# Nanobody edits at a helical surface of MASP

The target is MASP from Erythrobacter, possibly a single domain of it: MKTFMIATGLALASLAAPQVAFAQDQQGSAGIIVSGEFQKNWDRGNQLEAEGLSDLQKAQRDLVKHSAAVVNAQDLRDTSLSRAENAQAAFQSLAARPFVGDAEEARDWAKQAERLSSDWEKFSERSEKGARDLEKAQDRQNDAQDAVQKAEAKIEEGRALKAEAERASRRQARI

The starting nanobody, numbered sequentially along its chain like the target: QVQLQESGGGLVQPGGSLRLSCAASGTLASIKFLGWYRQAPGKERELVASIINSGYAAYAESVEGRFTISRDNVKNTLYLQMNSLKPEDTAMYYCRDINSTSWGQGTQVTVSS

A model of the two together, with the target as the first chain:
């Protein structure tokens, strides 16, 4: 009547998956009903693998994004810290020098001191922002790495379920 | 501490191809997350491609479909195959462990219009 021997790549009677045309009653070897019992487990494994592969691609894209954010935050923190330290050193050098001059020269000295202290404050604030951004980006990068590992485990679990269902179906058909 | 060194950059016409190499001094397979970064003049560095030990790769949208990252653990080398190059791909290219805190010298890629 019907025979369910369409091997879509695996069966040589061990093909899993629906090996059924809708116009055709699905019957296998002695294990067709038993194969139906294992079909649910195989379908579960296949779904898990597909979900894990999708999760993996998303997690790797997140890793790309947050790894870039880590680099940018490190650059902001470190370059701003260097600029703040340079401005601090210049201000301290200026402040250590005895002022000698007229009122116009005193005003010029004060303008330079104000500029250097303003730069020192500005770059210190940027460095602190860089440090906060870095902490956040590192946390998100770690989360993305964990998501990669979790997705890989899901893929492996799905593949193991498929393999077990295939093996169990073959064992029962041997009777 | 695996040291990585970039090579294979050069001058190429738009639409051309280049293959960058990243030679490792230690065991490349010990690095779980590898990537290629690039920095164009006056711009921030960006990660353009990453690959994990299992071989799955991810790409920035600007290069997806044109660039291919791969690794050869026998030769201890990470590769970036760059096809259909555009002037906006002009940059210094770096390979590294994504978790690293340091940068190599990079290799310059110039796509002249």
């Amino acid at each position: 009547m019907k025979t369910f021997m369409i091997a879509t790549g695996l069966a040589l009677a061990s093909l899993a998956a629906p090996q059924v045309a809708f116009a055709q009653d699905q019957q296998g070897s002695a294990g067709i009903i038993v194969s139906g019992e294992f079909q649910k487990n195989w379908d579960r494994g296949n779904q898990l693998e597909a979900e894990g592969l999708s999760d993996l691609q998303k997690a790797q894209r997140d890793l790309v994004k947050h790894s870039a954010a880590v680099v940018n935050a490190q650059d902001l923190r470190d370059t701003s810290l260097s600029r703040a330290e340079n401005a601090q050193a210049a201000f301290q050098s200026l402040a250590a020098r005895p002022f000698v001059g007229d009122a116009e020269e005193a005003r010029d000295w004060a303008k330079q001191a104000e500029r250097l202290s303003s730069d020192w404050e500005k770059f210190s604030e940027r460095s602190e922002k860089g440090a906060r951004d870095l902490e956040k980006a590192q946390d998100r990068q770690n989360d993305a790495q964990d998501a990669v590992q979790k997705a890989e485990a899901k893929i492996e679990e799905g593949r193991a379920l498929k393999a077990e269902a295939e093996r169990a179906s073959r064992r029962q058909a041997r009777i | 501490q695996v040291q990585l060194q970039e090579s294979g950059g050069g001058l190429v016409q738009p639409g051309g191809s280049l293959r960058l190499s990243c030679a490792a001094s230690g065991t490349l397979a010990s690095i779980k997350f590898l990537g290629w970064y690039r920095q164009a003049p006056g711009k921030e560095r960006e990660l353009v491609a990453s690959i994990i030990n299992s071989g799955y790769a991810a790409y920035a949208e600007s290069v997806e479909g044109r660039f291919t990252i791969s690794r050869d653990n026998v030769k201890n080398t990470l590769y970036l195959q760059m096809n259909s190059l555009k002037p906006e791909d002009t940059a210094m290219y770096y390979c590294r462990d994504i978790n690293s805190t340091s940068w190599g010298q990079g290799t310059q890629v110039t796509v002249s219009s």

All structures here are computed, so every effect on binding is a prediction rather than a measurement.

## The CDR3 and CDR2 contacts

Q: What does N99H do in the binder's CDR3?

A: The predicted effect is negative. N99 hydrogen bonds to the target's Q145, whereas the histidine variant cannot be placed on the target with confidence. A rigid ring may be unable to reproduce the geometry of the small amide. The starting design remains the running best.

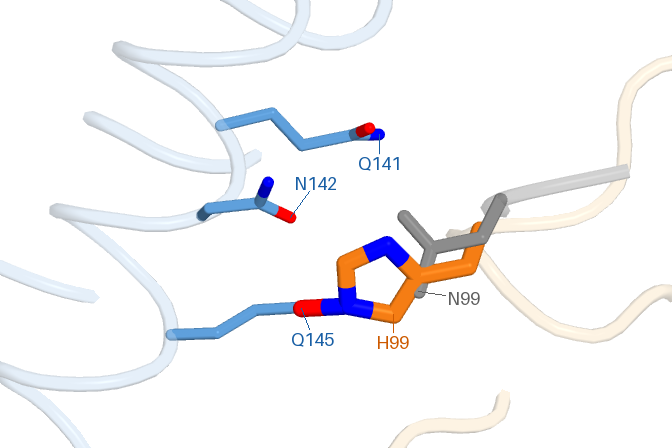
N99H near the target's Q141, N142 and Q145, with the old side chain gray, the new one orange and target residues blue. In every panel, a dashed line is a polar contact in that particular model; the text goes by what most predictions agree on, which may be fewer bonds.

Q: How does Y56I fare in CDR2?

A: Its predicted effect is negative, and the edit is dropped. The binder's Y56 lies against the target's L53 and L56 and makes a backbone hydrogen bond with Q60. Isoleucine yields no reliable pose. It is hydrophobic too, but probably lacks the reach and broad face of the ring.

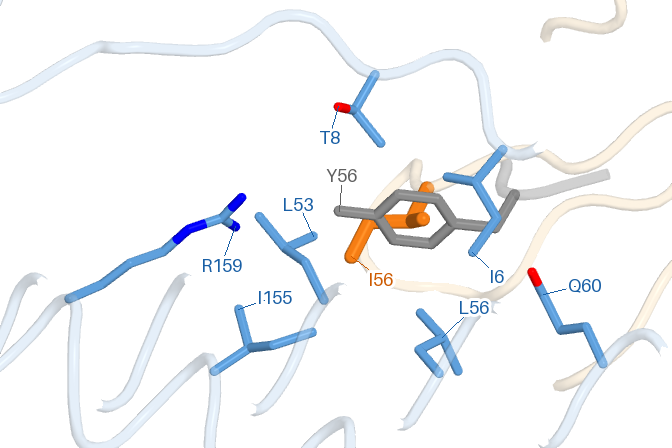
Y56I with the target's L53, L56, Q60, I155 and R159.

Q: What happens with A58G, also in CDR2?

A: The predicted effect is positive, making this the running best. Alanine rests on the target's Q60, while glycine only grazes Q60 and the target's M5, I6 and A7. The pose shifts, and the binder's Y56 gains contact with the target's I155. Removing the methyl group may let the loop settle more comfortably against the helices.

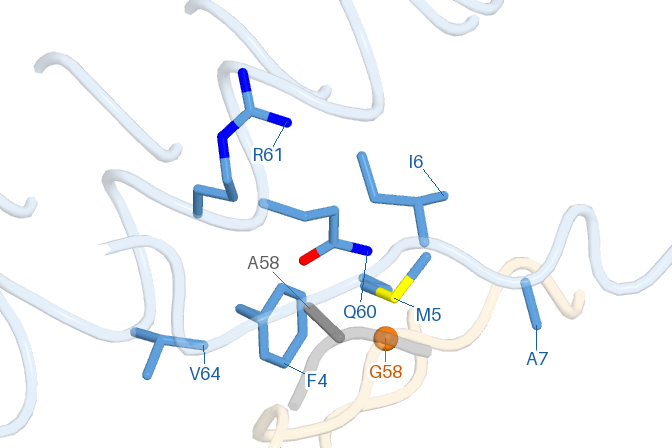
A58G with the target's M5, I6, A7, Q60, R61 and V64.

## CDR1 and CDR2

Q: Does L34V in CDR1 matter?

A: Yes, the predicted effect is positive, and V34 joins the running best. Neither side chain makes steady contact with the target, so contacts do not explain the gain. This position usually faces a nanobody's core, where it could influence how the neighboring F33 sits.

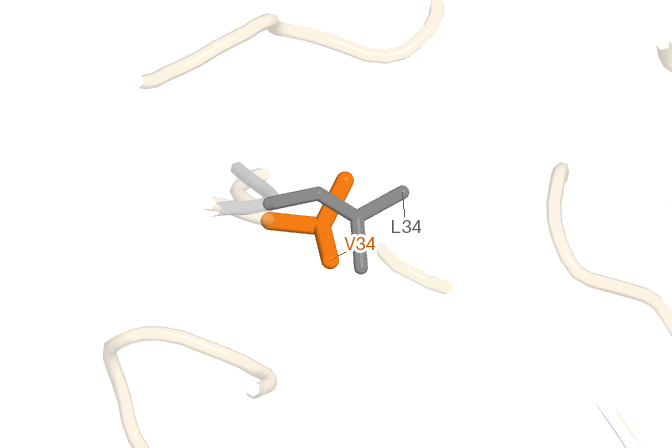
L34V, with no target residue close enough to draw.

Q: What about F33L+Y56R, one edit in each loop?

A: Together they have a strongly negative predicted effect and are discarded. In the running best, F33 covers the target's L63, Q145, V148 and Q149. The binder's Y56 lies along the target's L56, E152 and I155 and hydrogen bonds to E156 and R159. The variant has no dependable pose. Losing two rings plausibly removes much of the packing, though the blame cannot be divided between them.

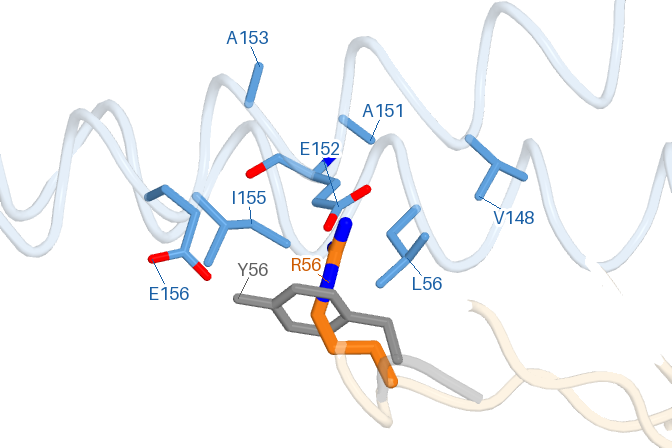
Y56R, laid onto the earlier design's pose, with the target's L56, E152, I155 and E156.

Q: How does S50E in CDR2 compare?

A: The predicted effect is neutral, so the running best keeps serine. Both residues hydrogen bond to the target's Q60, and the longer glutamate also reaches its L63. Meanwhile the binder's K32 loses contact with the target's Q149, which may offset that addition.

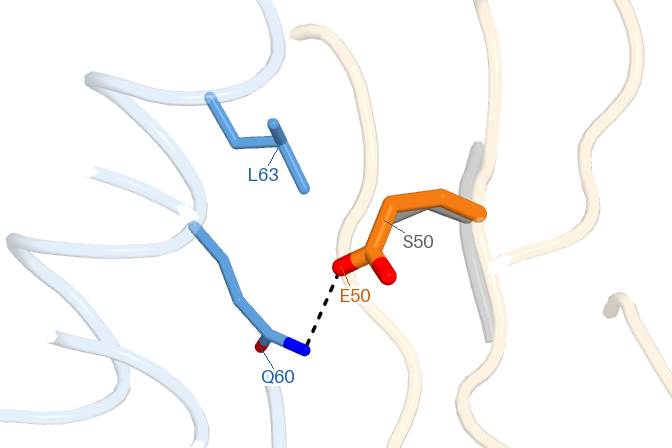
S50E with the target's Q60 and L63.

Q: What follows from S54P+Y59F in CDR2?

A: A large negative effect is predicted, and neither edit is kept. S54 hydrogen bonds to the target's E152, while Y59 only brushes the target's V64. No trustworthy pose emerges for the variant. Proline might distort the loop, but the removal of the Y59 hydroxyl could also contribute.

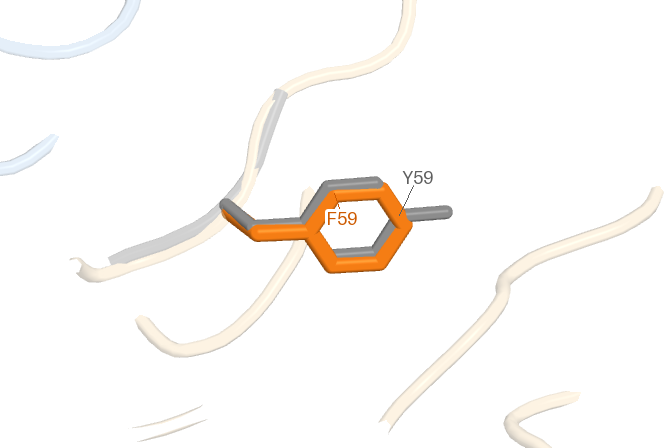
Y59F, laid onto the earlier design's pose, with no target residue close enough to draw.

## CDR2 along the target's helices

Q: What does I52T change?

A: The predicted effect is positive, and T52 enters the running best. Isoleucine leans on the target's V148, whereas threonine sits against its E152 and hydrogen bonds to it. The binder's S54 gives up its own bond to E152, and K32 loses the target's Q149. A short side chain with a hydroxyl appears to suit this acidic neighbor well enough to outweigh those losses.

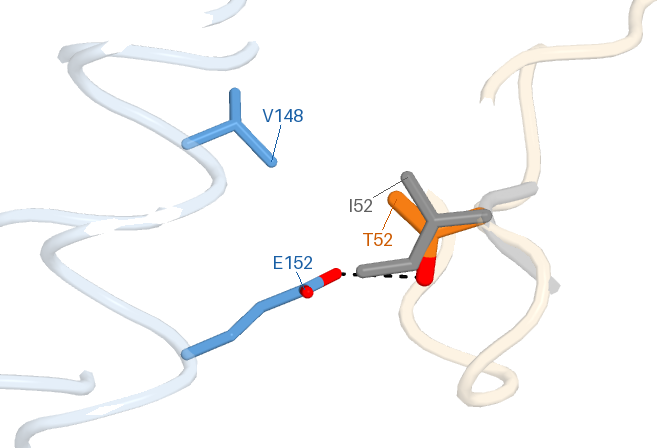
I52T with the target's V148 and E152.

Q: How does G58Y turn out?

A: It has a strongly negative predicted effect, so glycine stays. G58 makes only glancing contact with the target's Q60, and the tyrosine variant cannot be positioned reliably. Since glycine also outperforms alanine, the likely reading is that this spot has little room for a side chain.

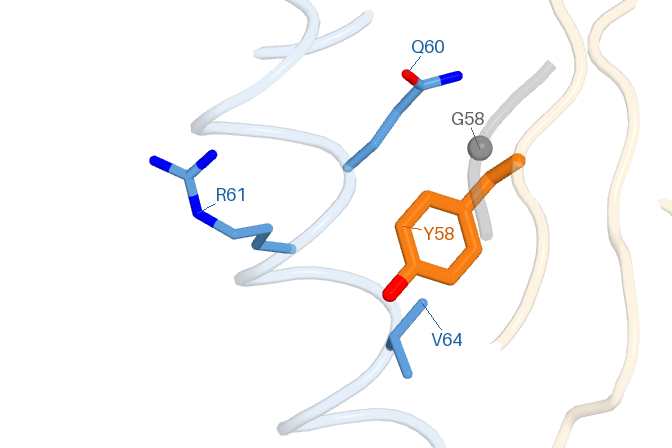
G58Y with the target's Q60, R61 and V64.

Q: What is the result of S54A?

A: The predicted effect is neutral, and the running best is unchanged. Serine and alanine both just skim the target's E152. With the binder's T52 now supplying the hydrogen bond, the serine hydroxyl seems dispensable.

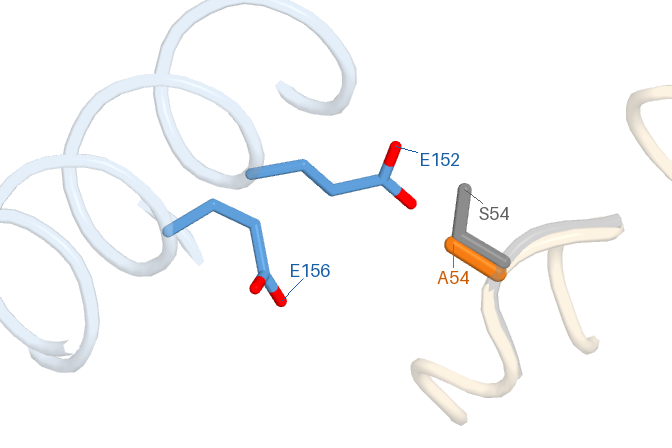
S54A with the target's E152 and E156.

Q: And S50M?

A: Here the predicted effect is strongly negative, and the edit is set aside. Methionine presses against the target's Q60 and L63 but loses serine's hydrogen bond to Q60. The backbone bond between the binder's R45 and the target's N72 also disappears. Glutamate is similarly long and is tolerated, so polarity probably matters more than size.

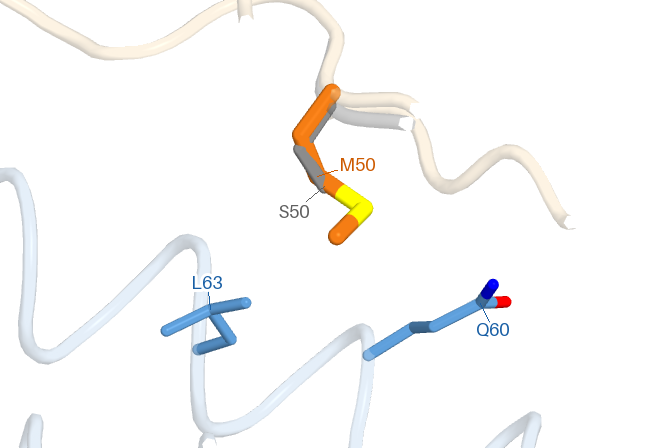
S50M with the target's Q60 and L63.

Q: What do S50E+S54A do together?

A: Their predicted effect is positive, and both pass into the running best. E50 keeps the hydrogen bond to the target's Q60 and adds contact with L63, while A54 still only skims the target's E152. The binder's E44 loses its hydrogen bond to the target's N72. The extra packing may help, but each edit was neutral alone, with S50E tested before I52T, so neither can take the credit.

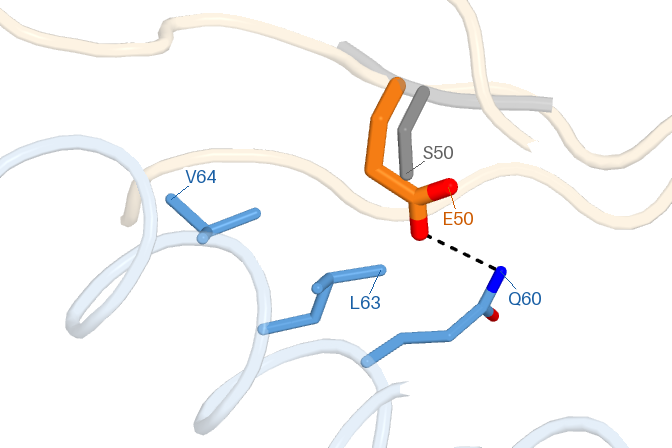
S50E with the target's Q60, L63 and V64.

## Around the target's Q145, Q60 and L63

Q: How does N99Y do in CDR3?

A: The predicted effect is negative by a wide margin, so asparagine remains. N99 still hydrogen bonds to the target's Q145, and tyrosine leaves the pose uncertain. As with histidine, a ring seems a poor substitute for a compact amide.

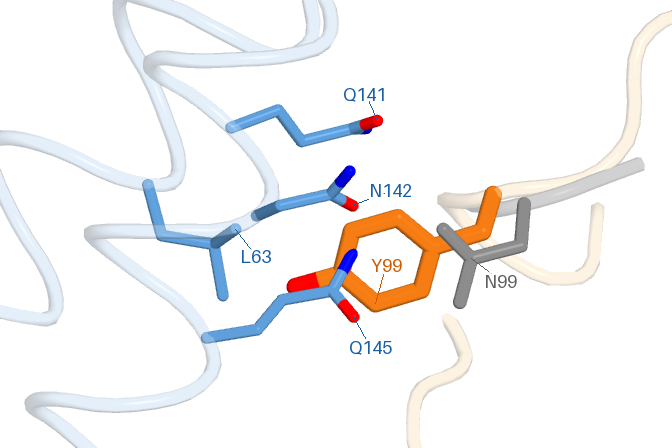
N99Y, laid onto the earlier design's pose, with the target's L63, Q141, N142 and Q145.

Q: What comes of A57L in CDR2?

A: A large negative effect is predicted, and alanine is retained. A57 has only slight contact with the target's Q60, and the leucine variant lacks a credible pose. So light a contact explains little, though added bulk might disturb the loop between the binder's Y56 and G58.

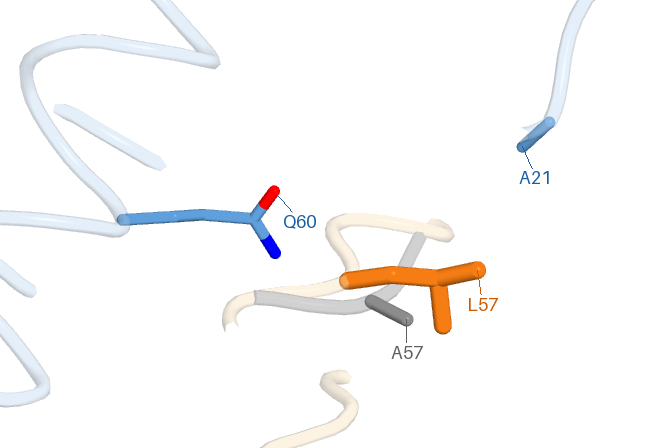
A57L, laid onto the earlier design's pose, with the target's A21 and Q60.

Q: What about F33H+I98S, in CDR1 and CDR3?

A: The pair is strongly negative in its predicted effect and is not kept. F33 contacts the target's L63, Q145 and V148. I98 shares L63 and Q145 and makes a backbone hydrogen bond with the target's Q141. The variant has no convincing pose. Making both residues polar probably weakens their joint cover of L63, but their separate effects are unknown.

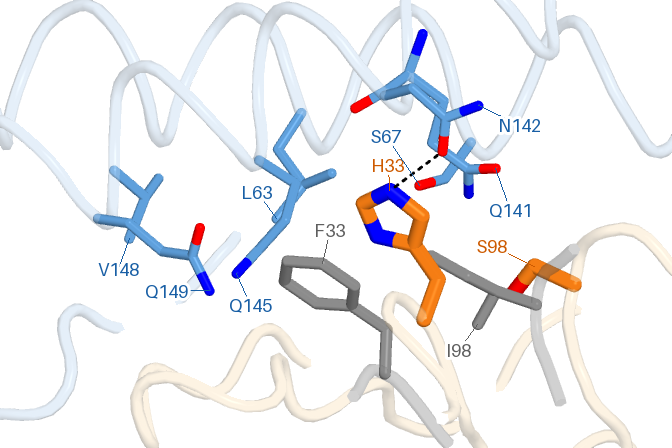
F33H+I98S with the target's L63, Q141, Q145 and V148.

Q: What does F33I do alone?

A: Its predicted effect is strongly negative, so phenylalanine stays. Isoleucine keeps the target's L63 and Q145 but misses V148. The binder's L47 gains contact with the target's A68, and E50 gains packing and a hydrogen bond to the backbone of the target's V64. However, the binder's E44 loses the target's N72, and R45 loses both its backbone bond to N72 and its salt bridge with D75. The ring may be needed to span the patch and keep the framework seated.

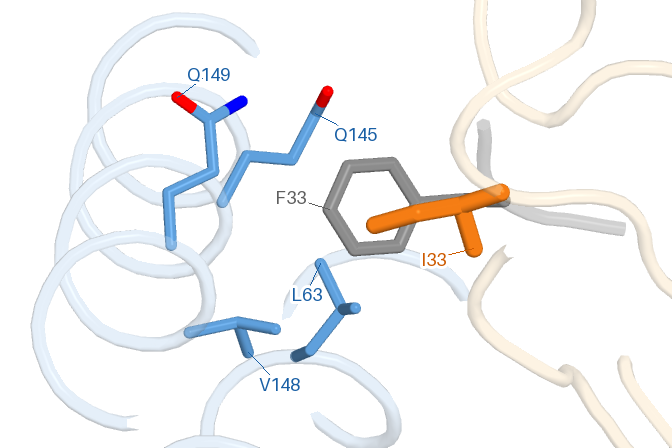
F33I with the target's L63, Q145, V148 and Q149.

## The whole interface

The best design overall carries L34V+S50E+I52T+S54A+A58G. It is predicted to be far better than the start, and its interface is modeled with confidence.

Its sequence: QVQLQESGGGLVQPGGSLRLSCAASGTLASIKFVGWYRQAPGKERELVAEITNAGYAGYAESVEGRFTISRDNVKNTLYLQMNSLKPEDTAMYYCRDINSTSWGQGTQVTVSS

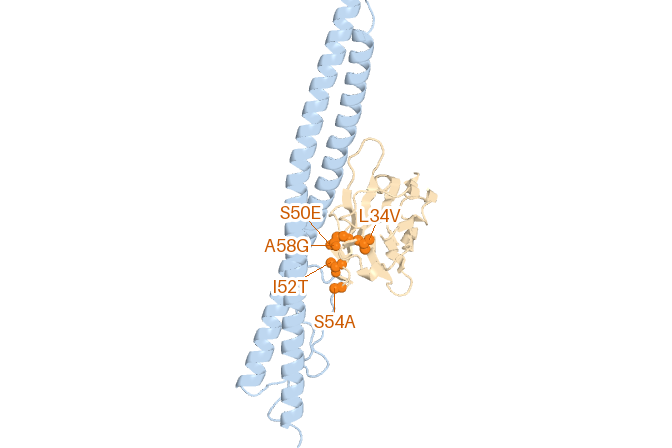
The final complex, with the target pale blue, the binder pale orange and side chains that differ from the start as orange spheres.

The predictions favor two aromatic anchors on the binder. F33 spans the target's L63, Q145 and V148, with I98 packing alongside. Y56 lies over the target's L56, E152 and I155 and hydrogen bonds to R159.

Around these anchors, they favor polar partners for polar target residues: binder T52 for E152, N99 for Q145, and E50 for Q60, with E50 arriving alongside A54. Small residues are preferred at binder positions 57 and 58, and valine over leucine at 34.

The framework also contributes, although no trial edits it. The binder's Y37, R45 and W103 surround the target's V71, and L47 meets the target's V64 and S67. Salt bridges join binder R45 to target D75 and binder E64 to target R61.

The predictions argue against replacing either aromatic anchor with isoleucine, placing a ring at binder position 99, adding bulk at 57 or 58, or trading the hydrogen bond at 50 for methionine's hydrophobic contact.